# Side-chain changes in a minibinder against a Paenibacillus YgiT-type zinc finger protein

A tryptophan marked the binding site on the target, a YgiT-type zinc finger protein from Paenibacillus. It shared a mostly helical surface with a tyrosine, several leucines and charged side chains of both signs. The binder, a 72-residue miniprotein, faced this surface with its first two helices. All structures and outcomes here were computed predictions, and binding was never measured.

Target sequence: MQKQCQCGEPMGLELRKVIYASKVEILHVPVFSCPSCFSSEVLQHVTKDIKELLQSLGSKPAPRRISFARNNELAEIIRKLVLEEADNPNVDWQSALEERMELRINLLLDLYRYARSLGDEDWMNDVEKRLVQLSGFTSKSVFTNTKN

Starting binder sequence: SRIRQLYFVLRWARELGDERRFRELYLRQFGASPATEAFYESFVERYERAAESGDYDFDEDQEALELFLRSQ

Computed backbone of the complex, before any changes:
Amino acid sequence: MQKQCQCGEPMGLELRKVIYASKVEILHVPVFSCPSCFSSEVLQHVTKDIKELLQSLGSKPAPRRISFARNNELAEIIRKLVLEEADNPNVDWQSALEERMELRINLLLDLYRYARSLGDEDWMNDVEKRLVQLSGFTSKSVFTNTKN
Amino acid sequence: SRIRQLYFVLRWARELGDERRFRELYLRQFGASPATEAFYESFVERYERAAESGDYDFDEDQEALELFLRSQ
């Protein structure tokens, strides 16, 4: 779970609250942050889904509090991982994330096969979208900056 | 067995946040009626006890499912 900041320091992955239109609190948005220069950026692999969520809220939304993890499988995995390992300083976050992603992909594939056996196209389409959310994030995209 | 499959799918659905969808399909699959709803709730209860204890009795639960289907 490491990305290198432009300042040269490794960035940490964390969850943040984002305020949209001064009305909507969007929880559990994964960001990379640098502890040295305090820069932060939303995880690139979820920006499309964030944009879609913002578009669905419109320009004048009612006040509300929502979790981005309900819209994105990668954010849900990160949310659970952060929650479950909050007080464990020895966690290898990259390995833990990759392990949880592999498990979740396998569960989604099993669910897809079950939905297919019932002929439930709406459920199949939903599961496919969730698989795409995970397939866009690979260790390659995270480690390309550290691998020459 | 069919009950073993249903246990695995229920577990997957809970982990993935799809339990409501699983319930809807279960009721559709076995006939949406008060009797089917009652049996579903009993099925979930047995699953929860088995999952907590680690003591699964798939044969007993399979017999219960077969008896229920015959009663329909």

Each candidate was built from and compared with the baseline, the best design up to that point.

## 1. E15D

E15D underperformed the starting design in silico. In binder helix 1, Glu15 had rested against target Leu107 and formed a salt bridge and a backbone hydrogen bond with target Lys80. Aspartate keeps the charge on a shorter side chain, so lost reach may have mattered, although the candidate could not be placed reliably on the target.

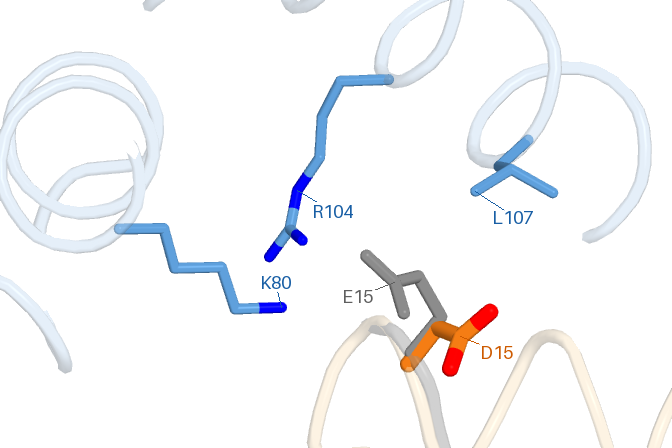
E15D, with the old side chain in gray, the new one in orange, and target Lys80, Arg104 and Leu107 in blue. Dashes in these pictures mark polar contacts in a single prediction; the text goes by what most predictions agree on, which may be fewer bonds.

## 2. L16W

L16W was expected to hurt. Leu16, in binder helix 1, had nestled among target Arg104, Leu107, Leu108 and Leu111, with a backbone hydrogen bond to target Arg130. The candidate's docking was uncertain, and the large indole ring was probably a poor fit for this leucine-rich patch.

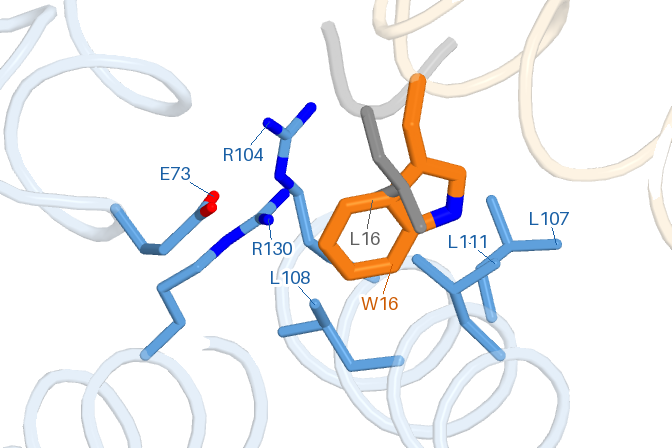
L16W laid onto the earlier pose, near target Arg104, Leu107, Leu108 and Leu111.

## 3. L16A+R28Y

In silico, L16A+R28Y underperformed by a wide margin. Alanine removed most of the nonpolar side chain that binder Leu16 had set against the target leucines, whereas Arg28, in binder helix 2, had made no lasting contact. No dependable complex emerged. Lost packing was a plausible cause, but the changes were not tested separately.

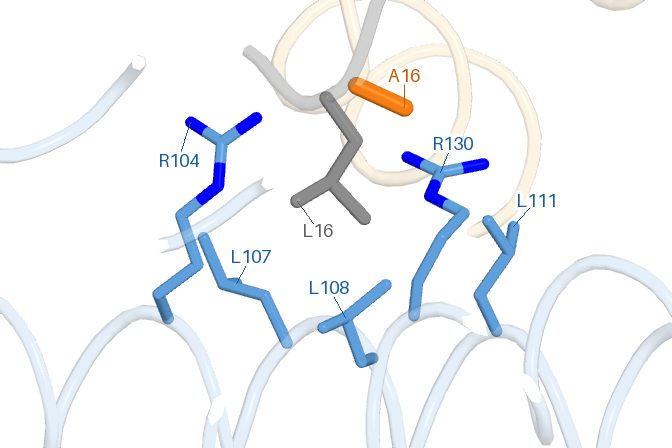
L16A laid onto the earlier pose, with target Arg104, Leu107, Leu108, Leu111 and Arg130.

## 4. V9F

The V9F candidate underperformed in silico. Val9, in binder helix 1, had leaned on target Tyr114, and with phenylalanine there the binder's position became uncertain. The added ring may have crowded the tyrosine. The starting design remained the baseline.

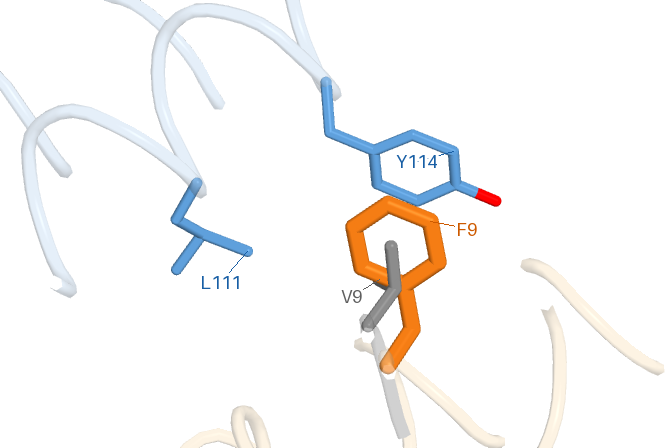
V9F beside target Leu111 and Tyr114.

## 5. W12V

W12V was expected to help greatly and was carried forward. Trp12, in binder helix 1, had lain against target Leu107 and Asp110, while valine met Leu107 and Leu111. Elsewhere, binder Phe8 reached target Asp110, binder Phe22 reached target Tyr114, and binder Asp18 gained a hydrogen bond to target Trp123. These gains across both helices suggested that the bulky tryptophan had held the surfaces apart.

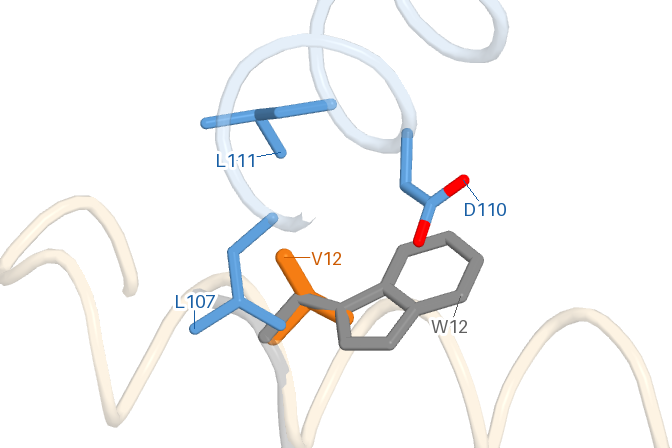
W12V with target Leu107, Asp110 and Leu111.

## 6. V9A+Y26F

V9A+Y26F outperformed the baseline in silico, and both changes were kept. Binder Ala9 still touched target Tyr114, while position 26, in binder helix 2, made no consistent contact before or after. Binder Glu15 gained a backbone hydrogen bond to target Arg104, and binder Gln5 lost its contact with Tyr114. The smaller alanine may have let helix 1 settle differently, but neither change could be credited alone.

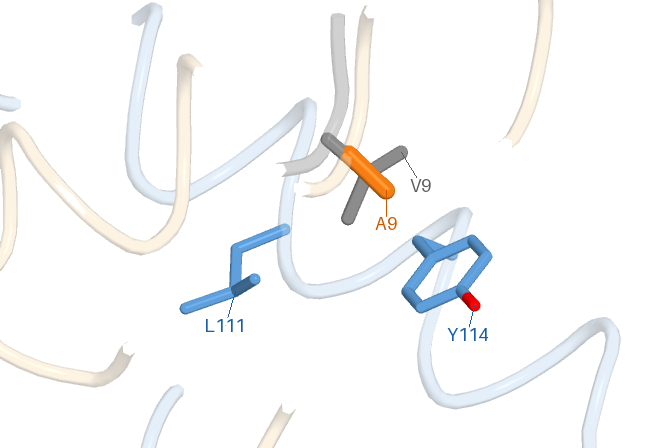
V9A next to target Leu111 and Tyr114.

## 7. F8L

The change F8L was expected to hurt. Phe8, in binder helix 1, had rested on target Asp110, whereas leucine found no stable partner. An aromatic ring against aspartate is not usually a strong interaction, so this loss alone did not clearly explain the result.

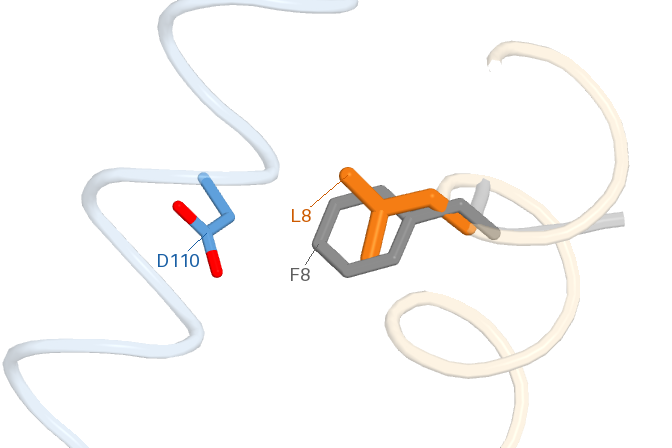
F8L near target Asp110.

## 8. V12F

With V12F, the design underperformed severely in silico. Binder Val12 had fitted against target Leu107, Asp110 and Leu111, and phenylalanine left the complex poorly defined. Valine had now fared far better than both aromatic residues tried here, which pointed to limited room.

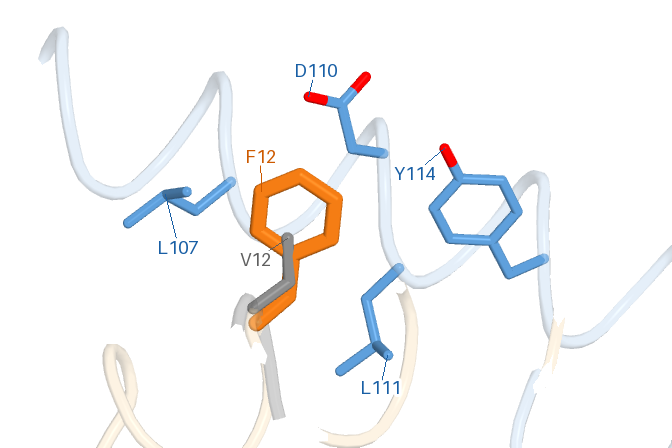
V12F among target Leu107, Asp110, Leu111 and Tyr114.

## 9. R21M+F22V

R21M+F22V was expected to hurt substantially. In binder helix 2, Arg21 had formed a salt bridge with target Asp120 and lain against target Trp123, while Phe22 had contacted target Tyr114. The candidate lost a positive charge and an aromatic ring together, and no reliable arrangement was predicted. Either loss could have contributed.

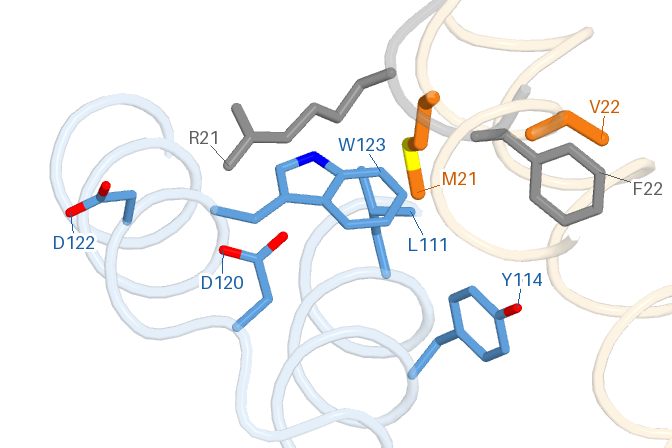
R21M+F22V laid onto the earlier pose, near target Tyr114, Asp120 and Trp123.

## 10. L16F

L16F greatly underperformed the baseline in silico. Binder Leu16 had still occupied the patch around target Leu107, Leu108 and Leu111, and the phenylalanine candidate had no trustworthy placement. Taken with L16W, this suggested that hydrophobicity was not enough and that leucine's size and branched shape mattered.

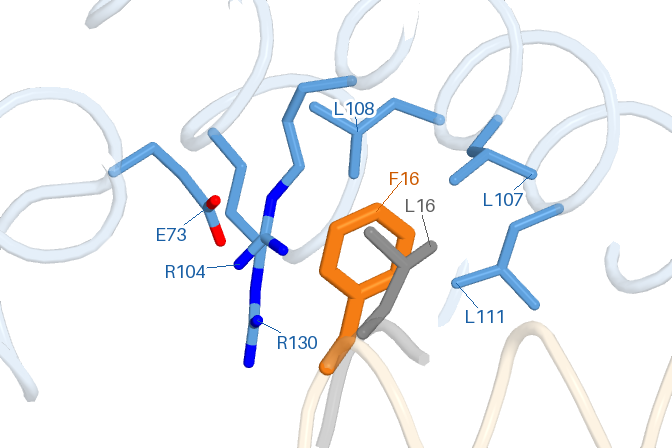
L16F with target Arg104, Leu107, Leu108, Leu111 and Arg130.

## 11. D18Y

D18Y was expected to hurt badly. Asp18, in binder helix 2, had touched target Leu111 and Trp123, hydrogen-bonded to that tryptophan and formed a salt bridge with target Arg130, despite the like charge of target Asp126 nearby. With tyrosine, the binding mode was unresolved. A large neutral ring cannot form the salt bridge and may also have been hard to accommodate.

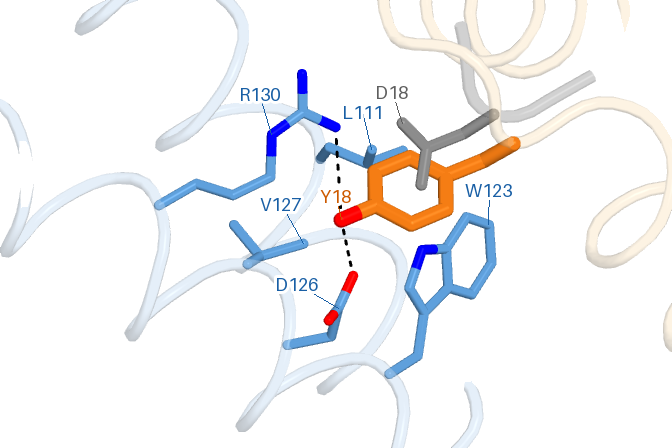
D18Y beside target Leu111, Trp123, Asp126 and Arg130.

## 12. F8I+E15H

The pair F8I+E15H underperformed heavily in silico. Binder Phe8 had contacted target Asp110. Binder Glu15 had touched target Leu107, with backbone hydrogen bonds to target Lys80 and Arg104 and a salt bridge to Lys80. Histidine cannot supply that negative charge, but the candidate's geometry was uncertain and the share of each change remained unknown.

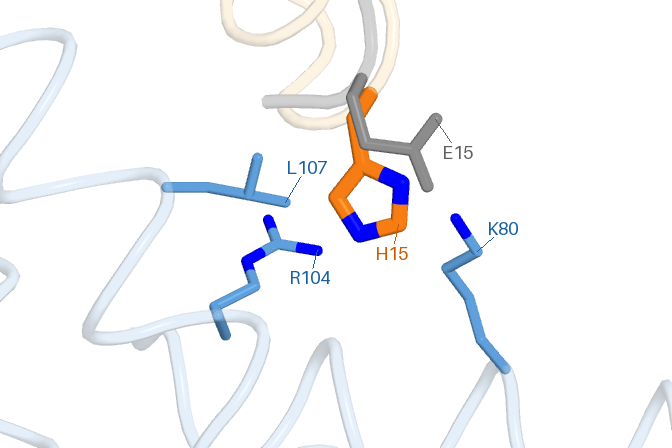
E15H with target Lys80, Arg104 and Leu107.

## 13. R21M

On its own, R21M was expected to hurt considerably. Methionine could in principle cover target Trp123 as binder Arg21 had, but it had no charge to offer target Asp120, and no convincing complex formed in the prediction. This change was thus sufficient for a large setback, although the effect of F22V in candidate 9 stayed unknown.

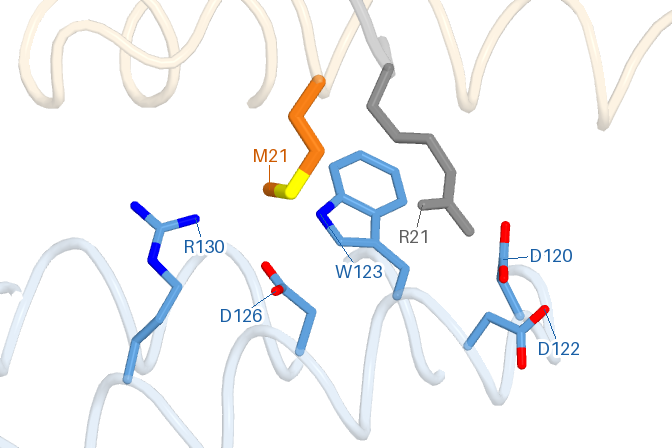
R21M near target Asp120, Asp122, Trp123 and Asp126.

## 14. L25V

L25V outperformed the baseline in silico and was retained. In binder helix 2, Leu25 had contacted target Leu118, Asp120 and Trp123. Valine kept the leucine and tryptophan contacts but left Asp120, a loop residue, which now formed a salt bridge with binder Arg28. The shorter side chain may have opened the aspartate to this charged partner.

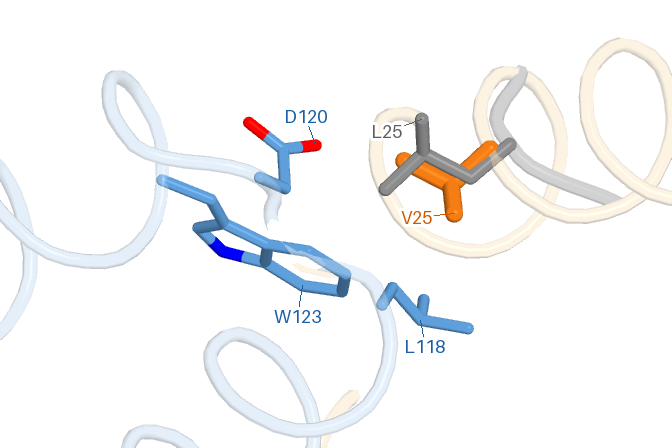
L25V with target Leu118, Asp120 and Trp123.

## 15. D18E

Against the new baseline, D18E underperformed in silico. Binder Glu18 kept the contact with target Leu111 and the salt bridge with target Arg130, and it no longer sat close to target Asp126. However, the hydrogen bond to target Trp123 disappeared. That bond, apparently suited to aspartate's length, may have outweighed any relief from repulsion.

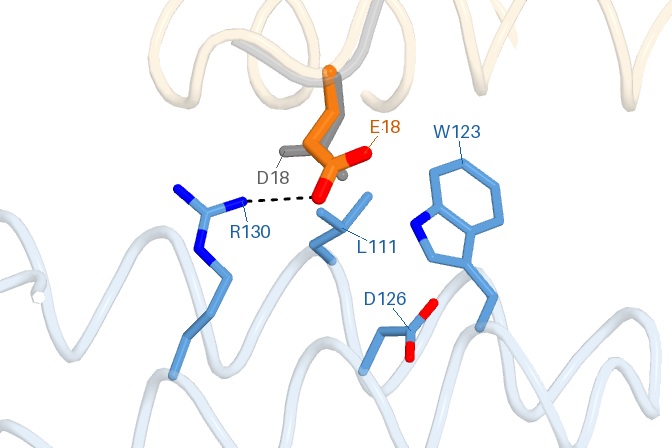
D18E among target Leu111, Trp123, Asp126 and Arg130.

## 16. F8R

F8R was expected to make little difference and was not adopted. Binder Arg8 lost the contact that phenylalanine had made with target Asp110, while binder Gln5 gained a hydrogen bond to target Ser117. The new bond may have compensated, which could explain why arginine was tolerated where leucine was not.

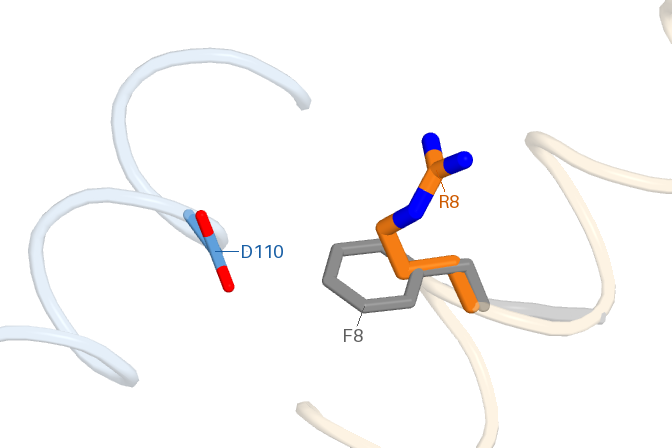
F8R beside target Asp110.

## The final design and what the target favored

The best design carried V9A+W12V+L25V+Y26F. It far outperformed the starting design in silico, and its interface was predicted with confidence.

Final binder sequence: SRIRQLYFALRVARELGDERRFREVFLRQFGASPATEAFYESFVERYERAAESGDYDFDEDQEALELFLRSQ

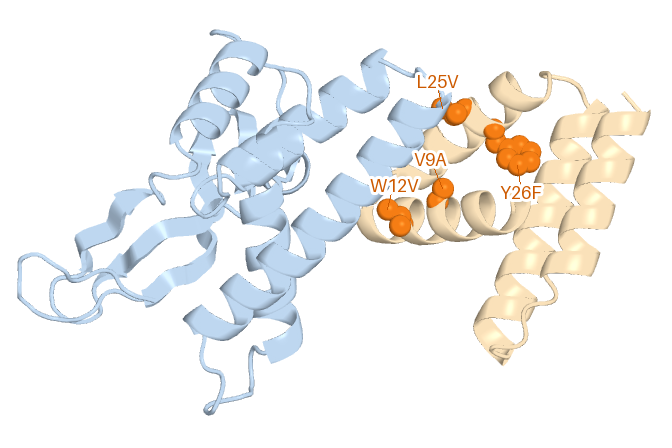
The whole final complex, with the target in pale blue, the binder in pale orange and the side chains that differ from the start as orange spheres.

On binder helix 1, the predictions favored leucine at position 16 against target Leu107, Leu108 and Leu111, with a compact valine at 12 beside it. Alanine at 9 faced target Tyr114, although its benefit was seen only together with Y26F. Glutamate was preferred at 15, even though its salt bridge to target Lys80 was absent from the final model. Position 8 accepted phenylalanine or arginine.

On binder helix 2, the favored residues gathered around target Trp123. Aspartate at 18 hydrogen-bonded to it and paired with target Arg130. Arginine at 21, phenylalanine at 22 and valine at 25 all lay against the tryptophan, and binder Arg28 had replaced Arg21 as the partner of target Asp120.

The predictions argued against aromatic side chains at binder positions 9, 12, 16 and 18, leucine at 8, methionine at 21, and swaps between aspartate and glutamate at 15 or 18. Overall, they favored modestly sized aliphatic side chains on the target's nonpolar surface, flanked by charged residues of suitable length.